# Mutational analysis of a minibinder against a thioesterase superfamily protein

The binder covers a largely hydrophobic helical face of its target, a thioesterase superfamily protein, along with the edge of a neighboring β-strand and several flanking loops. It is a 92-residue minibinder that pairs a short strand with the target's strand and lays its first and fourth helices across the helical face.

Target sequence: MDNGICEAVVKHDKKYDGIYESFHGGLLMTVADSISAFALLTLAGAEAKITTTDMNIRFLAACRTDVRAVARVIKHGRTLAPVAVDLYDMNNVHVAVAQVNYIILKPFNG

Starting binder sequence: HPGFYFKGISPKTFADAMMSFLKNEFGGENEEDMAKRLAELDPELGELFEDVYSQYEAVRDSGASEAELKKLMRSFEKFMQRRYEVLAKLFQ

In silico complex, binder last:
Amino acid sequence: MDNGICEAVVKHDKKYDGIYESFHGGLLMTVADSISAFALLTLAGAEAKITTTDMNIRFLAACRTDVRAVARVIKHGRTLAPVAVDLYDMNNVHVAVAQVNYIILKPFNG
Amino acid sequence: HPGFYFKGISPKTFADAMMSFLKNEFGGENEEDMAKRLAELDPELGELFEDVYSQYEAVRDSGASEAELKKLMRSFEKFMQRRYEVLAKLFQ
């Protein structure tokens, strides 16, 4: 995988399902936020300090399996970095689409 | 199966991004402080972070060999899966 792209598979634990007996939507949001941050940090460097400014997610289908998340940095701007995330179930059904936007702050040591 | 999947990324880039991610997510002035913060959230997270950090040091010190990277990735996967489990409990 090139820098700025990150893929992860996250386990579906039925114990924590939402009311529709599927992968909880809030947890899917957290997966998207986590994987997008990692993708950005592969470009931004070891000392980068980033913070999420906003995100949106659209749930397209119920997810009743583990989830495969793919994050792609749309643009590594000097200050702003939007990251696209696609979420799929283990049958490659597109279950959610998100965008997570970051501000790139001064480095931890700078 | 669960885990992080990368291709074309160097061991150094993965290790650096991973540590930067953990620092961004949990804060901490040093390894000991980060482990303490994580253990306050969940004792198992604290223990898993210590494993991750030990493997990170191995990658850093070995010149980032592929073998040490595989160990680091396995440790990080366990840590992240536990993190999602801890967070999932909050949605019940």

All structures and effects on binding are computed, and none is measured. Each design is made from and compared with the parent, meaning the best design up to that point. All mutations are in the binder.

## Met18 to Gln

Changing Met18 to Gln in the first helix is predicted to diminish binding sharply. Both side chains lie against target Phe38, but glutamine brings a polar amide to a nonpolar ring, and burying that group is probably costly. The binder's strand also loses contacts with target Cys6 and Val9. The starting design remains the parent.

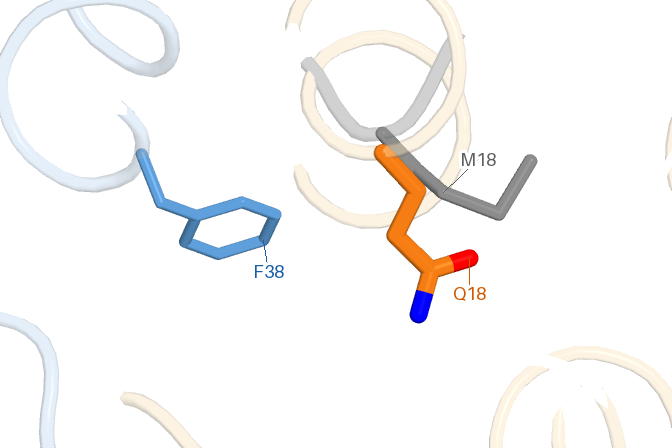
Met18 to Gln beside target Phe38, with the old side chain in gray, the new one in orange and the target in blue. Only one of the repeated predictions is pictured each time, with dashes for its possible hydrogen bonds; the text follows the consensus of the predictions, so the two can differ.

## Asn24 to Asp and Phe91 to Trp

Together, Asn24 to Asp and Phe91 to Trp are computed to be strongly unfavorable. In the first helix, Asn24 hydrogen-bonds to the backbone of target Ala48 and Ile50 and touches target Phe108. Aspartate, which lacks the amide donor, loses these interactions. In the fourth helix, Trp91 retains the contacts with target His24, Gly26 and Leu27. The lost hydrogen bonds offer a plausible explanation, although neither mutation is tested alone.

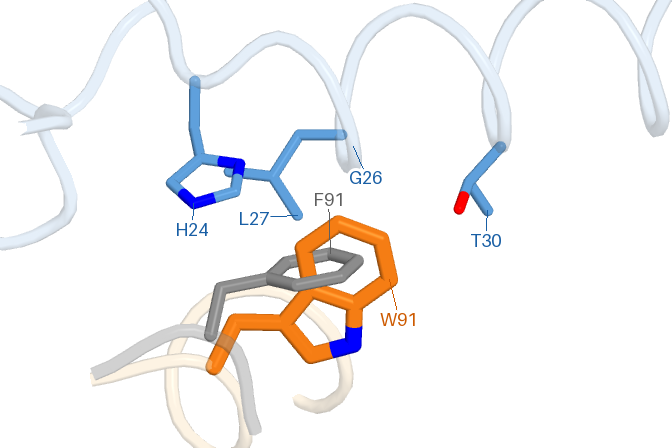
Phe91 to Trp near target His24, Gly26, Leu27 and Thr30.

## Glu85 to Lys and Phe91 to Ile

Pairing Glu85 to Lys with Phe91 to Ile, both in the fourth helix, leaves predicted binding about the same. Lysine removes a negative charge from the vicinity of target Asp13 but hardly reaches the target. Isoleucine keeps contact with target His24 and Leu27 while losing Gly26. The effects may cancel, or both may be small, and neither mutation is kept.

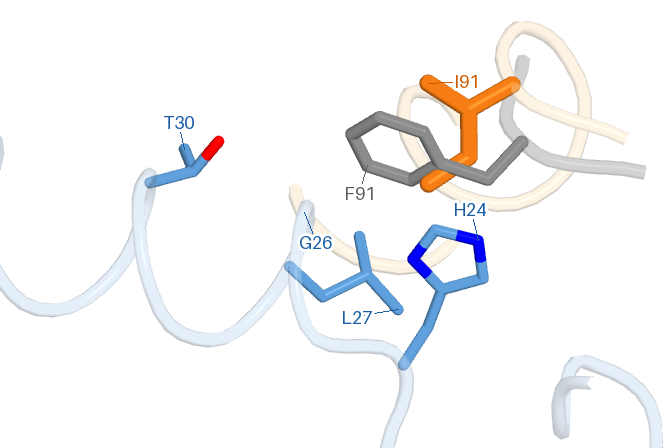
Phe91 to Ile near target His24, Gly26, Leu27 and Thr30.

## Asp16 to Ala and Tyr84 to Leu

The combination of Asp16 to Ala and Tyr84 to Leu is predicted to boost binding. In the first helix, Ala16 gives up the aspartate's contact with target Ala46. In the fourth, Leu84 stays against target Thr30 and Val31 and exchanges Val10 for Leu27. The strand pairing also shifts, so that the backbone of binder Tyr5 bonds to target Val9 in place of Glu7.

A compact aliphatic side chain may fit this helical surface better than tyrosine, but the gain cannot be assigned to either mutation alone. This design becomes the parent.

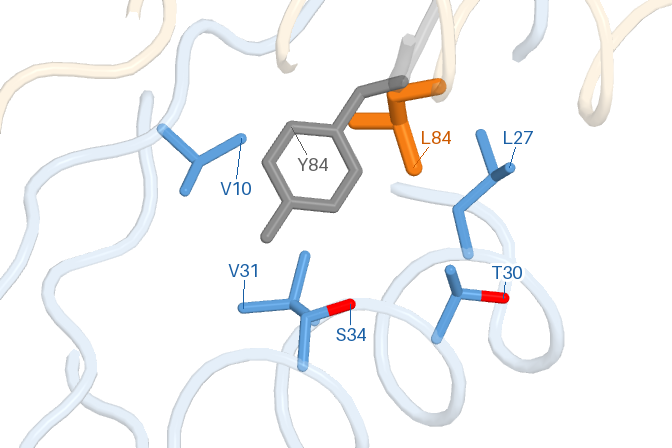
Tyr84 to Leu among target Val10, Leu27, Thr30, Val31 and Ser34.

## Phe14 to Trp and Ser20 to Lys

Two first-helix mutations, Phe14 to Trp and Ser20 to Lys, are together predicted to diminish binding greatly. Trp14 still meets target Phe38. Lys20 trades the serine's hydrogen bond to the backbone of target Ala46 for bonds to that of Leu41 and Ala44, while binder Phe21 loses contact with target Ser34. Both replacements are larger, so either could crowd a closely seated helix.

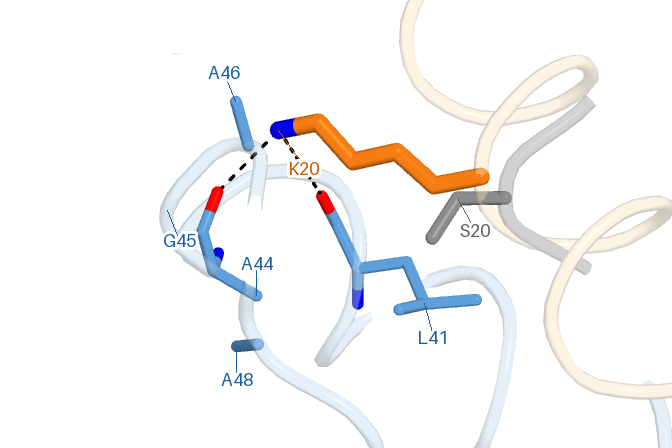
Ser20 to Lys beside target Leu41, Ala44, Gly45, Ala46 and Ala48.

## Ala88 to Pro and Phe91 to Leu

The design carrying Ala88 to Pro and Phe91 to Leu is computed to be unfavorable. Pro88 preserves the alanine's contacts with target Tyr16 and Leu27, but Leu91 has no stable contact, and binder Gln92 releases target Lys15 and Tyr16. Proline may distort the end of the fourth helix, and leucine may cover too little of the surface that the phenyl ring occupies.

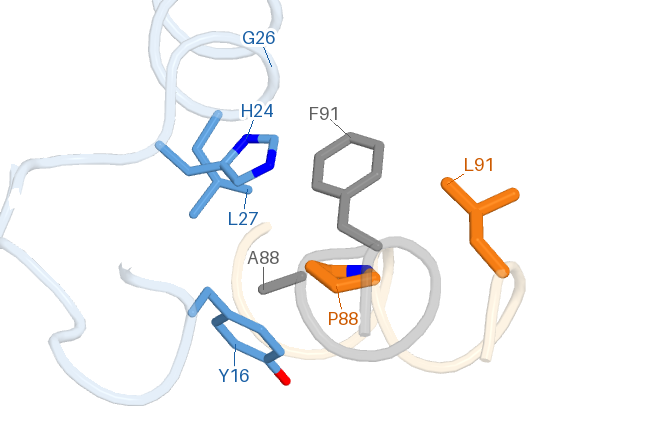
Ala88 to Pro and Phe91 to Leu, with target Tyr16, His24, Gly26 and Leu27.

## Phe6 to Trp and Ala88 to Ile

Predicted binding diminishes steeply when Phe6 to Trp accompanies Ala88 to Ile. On the binder's strand, Trp6 keeps target Cys6, Ile35 and Phe38 but loses Ala8. Ile88 adds a contact with target His24, yet binder Gln92 again detaches from target Lys15 and Tyr16. Excess bulk at one or both positions is a reasonable inference.

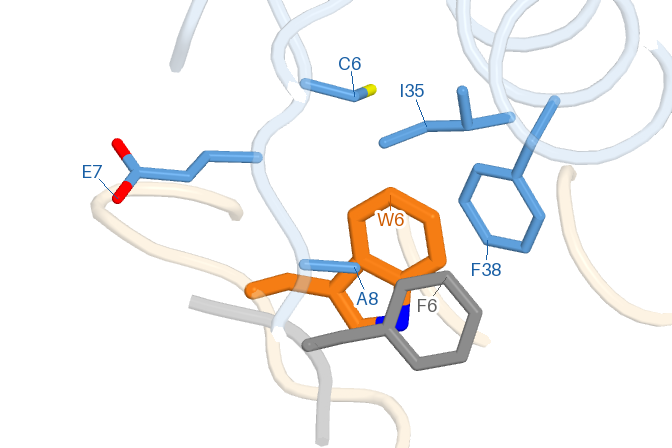
Phe6 to Trp among target Cys6, Glu7, Ala8, Ile35 and Phe38.

## Glu29 to Asp

Shortening Glu29 to Asp is computed to be neutral. This loop position makes no lasting contact with the target in either form, and the charge is conserved. A few contacts shift elsewhere with no evident net effect, and the parent is retained.

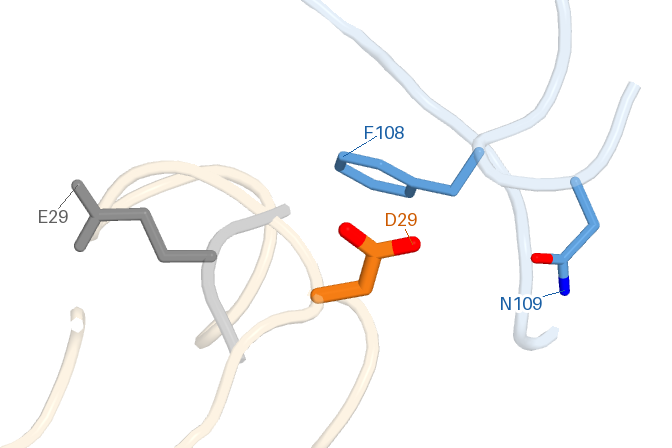
Glu29 to Asp, shown with target Phe108 and Asn109.

## Lys7 to Tyr

Mutating Lys7 to Tyr in the strand makes little difference to predicted binding. The salt bridge to target Glu7 gives way to a hydrogen bond, and the ring adds contacts with target Ala8 and Arg68. Backbone pairing with Glu7 persists, and it may matter more than the side chain's charge. The parent keeps Lys7.

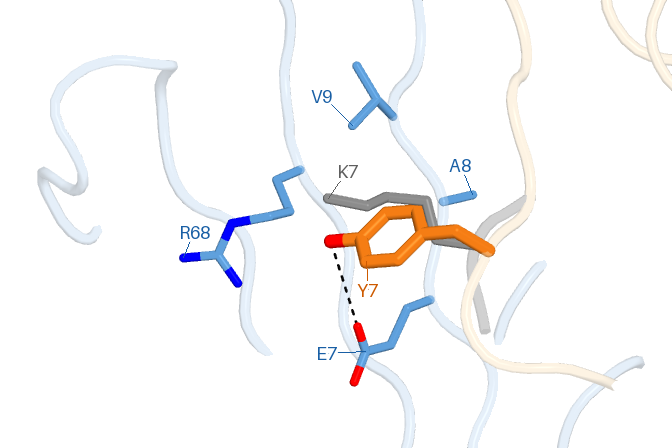
Lys7 to Tyr beside target Glu7, Ala8, Val9 and Arg68.

## Lys23 to Arg

With Lys23 to Arg in the first helix, computed binding is essentially unchanged. Arginine reproduces both the salt bridge to target Glu47 and the contact with target Phe108, so either long, positive side chain appears to serve. The mutation is not carried forward.

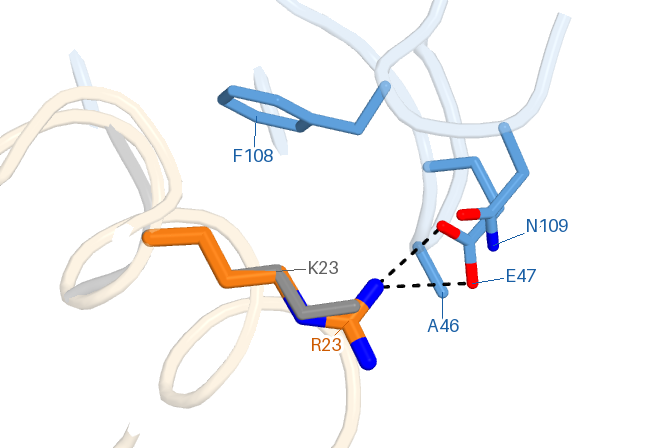
Lys23 to Arg near target Ala46, Glu47, Phe108 and Asn109.

## Phe76 to Tyr

Phe76 to Tyr, in the fourth helix, is computed to be highly unfavorable. Either ring rests on target Phe38, and the changes elsewhere, including binder Leu84 losing target Leu27, do not clearly explain so large an effect. The added hydroxyl may be poorly accommodated in the nonpolar cluster around Phe38.

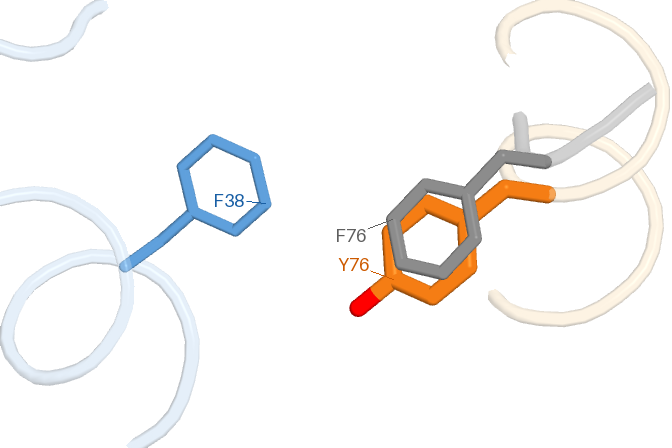
Phe76 to Tyr next to target Phe38.

## Glu85 to Asp

Changing Glu85 to Asp is predicted to boost binding. Glutamate touches target Tyr16 but sits close to the like charge of target Asp13. The shorter aspartate avoids that approach, forms a salt bridge with target Lys15 and hydrogen-bonds to Tyr16, which binder Leu84 now also contacts.

The gain probably comes from placing the same charge among better partners. The earlier lysine at this position, tested alongside another mutation, also removes the repulsion but forms neither bond. The Asp85 design becomes the parent.

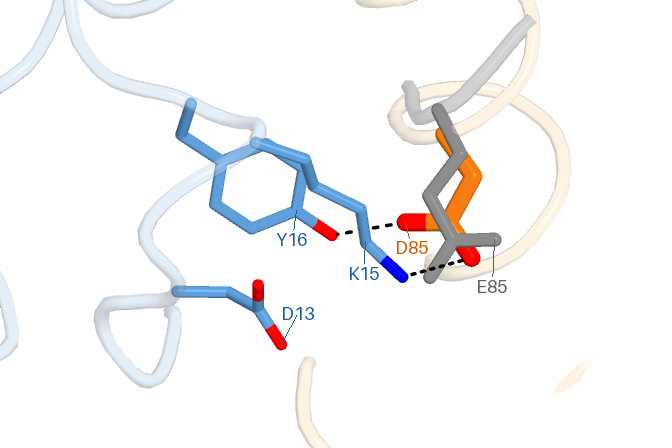
Glu85 to Asp near target Asp13, Lys15 and Tyr16.

## Phe76 to Tyr and Arg83 to Lys

Introducing Phe76 to Tyr with Arg83 to Lys is predicted to diminish binding severely. Tyr76 remains on target Phe38, whereas Lys83, also in the fourth helix, loses the arginine's hydrogen bond to target Ser34 and only grazes that residue. Tyr76 alone carries a large penalty in the previous parent, so the share due to Lys83 is uncertain.

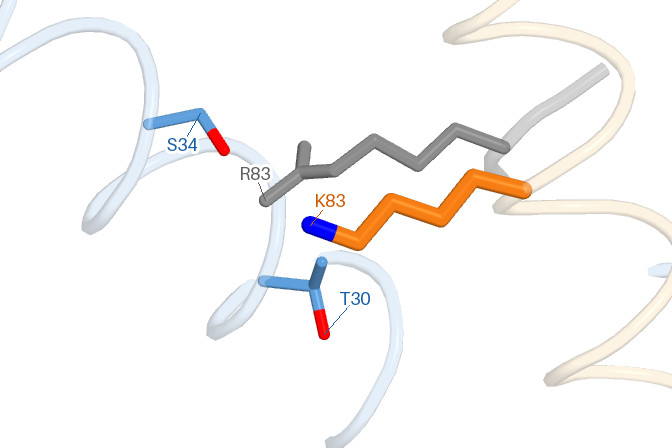
Arg83 to Lys beside target Thr30 and Ser34.

## Ser20 to Gly

Ser20 to Gly has no appreciable effect on predicted binding. Glycine loses the hydrogen bond to the backbone of target Gly45 and only brushes target Leu41 and Ala46. The serine's contacts therefore seem dispensable, although Ser20 stays in the parent.

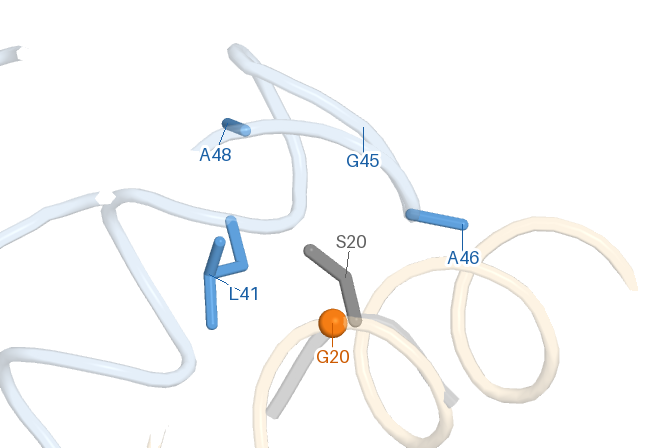
Ser20 to Gly beside target Leu41, Gly45, Ala46 and Ala48.

## Ser20 to Gly and Ala88 to Ile

When Ser20 to Gly is joined by Ala88 to Ile, the result is computed to be unfavorable. Gly20 again makes only glancing contact. Ile88 reaches target His24 as well as Tyr16 and Leu27, but binder Leu84 loses Leu27, and contacts with target Val9 and Lys11 disappear. Because Gly20 alone is neutral in this parent, isoleucine is the likely cause, perhaps because its branched side chain alters how the fourth helix sits.

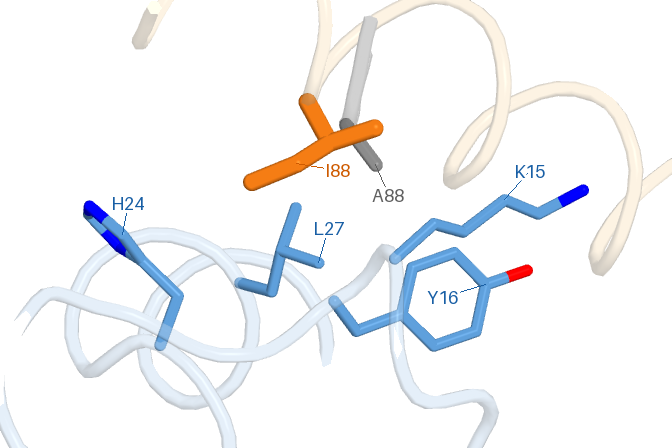
Ala88 to Ile among target Lys15, Tyr16, His24 and Leu27.

## Lys7 to Val

Computed binding holds steady with Lys7 to Val. Valine, which suits β-strands, maintains backbone pairing with target Glu7 while giving up the salt bridge and the contact with target Val9. As with tyrosine, the result suggests that this position does not need a charge. The parent is unchanged.

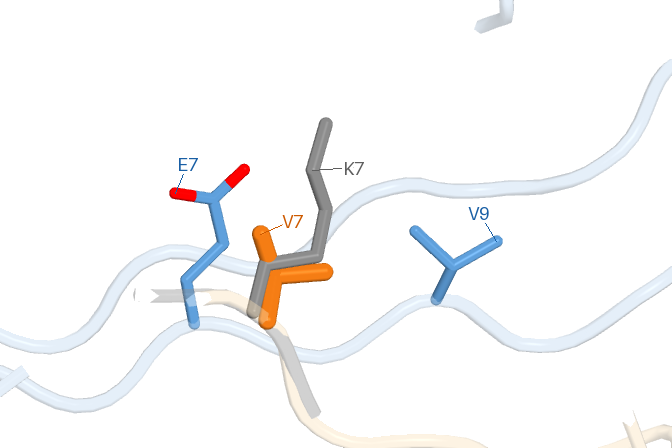
Lys7 to Val opposite target Glu7 and Val9.

## Phe76 to Tyr and Gln81 to Lys

The fourth-helix pair Phe76 to Tyr and Gln81 to Lys is predicted to diminish binding. Here Tyr76 has no persistent contact with target Phe38. Gln81 only skims target Tyr16, and its replacement puts a positive charge near target Lys15. Both mutations could contribute, and the direction agrees with the other designs containing Tyr76.

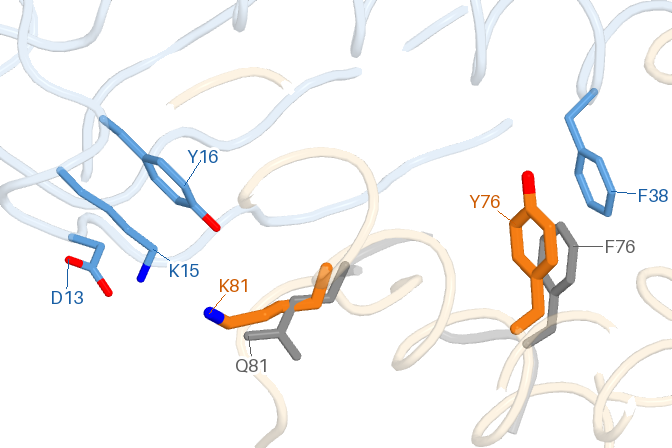
Gln81 to Lys and Phe76 to Tyr, with target Asp13, Lys15, Tyr16 and Phe38.

## Thr13 to Val

Thr13 to Val, in the first helix, is computed to be neither favorable nor unfavorable. The similarly shaped valine preserves the contact with target Thr42 and adds one with target Asp2, suggesting that the threonine's hydroxyl contributes little. The mutation is not adopted.

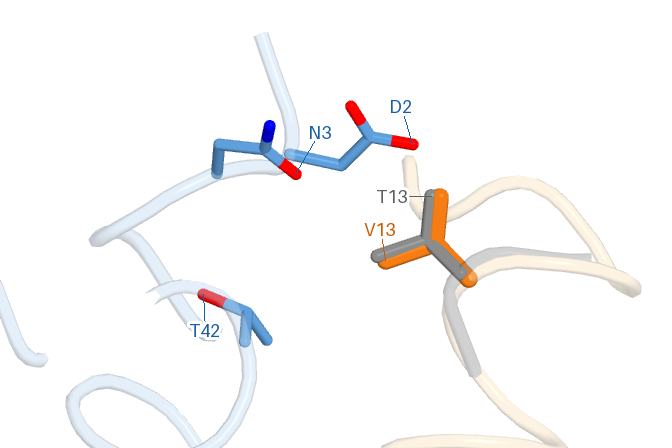
Thr13 to Val near target Asp2, Asn3 and Thr42.

## The resulting design and the target's preferences

The best design carries Asp16 to Ala, Tyr84 to Leu and Glu85 to Asp. Together these are predicted to boost binding greatly over the starting design, and the interface is modelled with confidence.

Final binder sequence: HPGFYFKGISPKTFAAAMMSFLKNEFGGENEEDMAKRLAELDPELGELFEDVYSQYEAVRDSGASEAELKKLMRSFEKFMQRRLDVLAKLFQ

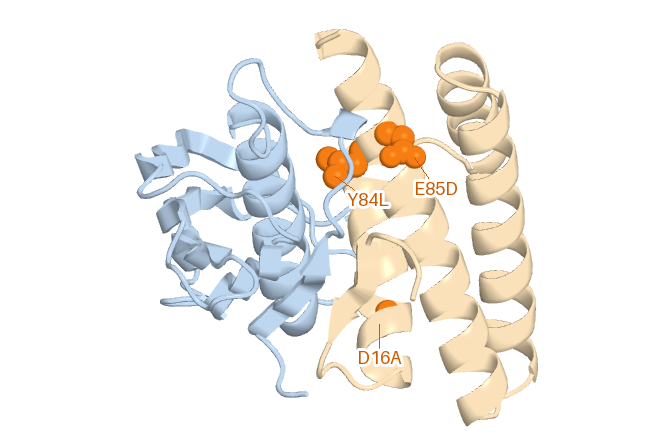
The final complex, with the target in pale blue, the binder in pale orange and the side chains that differ from the start as orange spheres.

The predictions favor a closely fitted nonpolar cluster around target Phe38, supplied by binder Phe6, Phe14, Ala17, Met18, Phe21 and Phe76. At a second patch around target Tyr16 and Leu27, they favor a small Ala88, flanked by an aliphatic Leu84 (tested only together with Ala16) and a hydrophobic residue such as Phe91.

Around these patches, the favored design pairs its strand with the target's backbone and presents the short acid Asp85 to target Lys15 and Tyr16. The hydrogen bonds of binder Asn24 and Arg83 appear worth preserving, though that evidence comes from paired mutations. Binder positions 7, 13, 23 and 29 tolerate the substitutions tried, and position 20 accepts serine or glycine.

The predictions argue most clearly against added polar groups at binder positions 18 and 76, beside target Phe38. They also disfavor isoleucine at 88 and, less certainly, proline there, larger side chains at 6, 14 and 20, and a positive charge at 81 near target Lys15.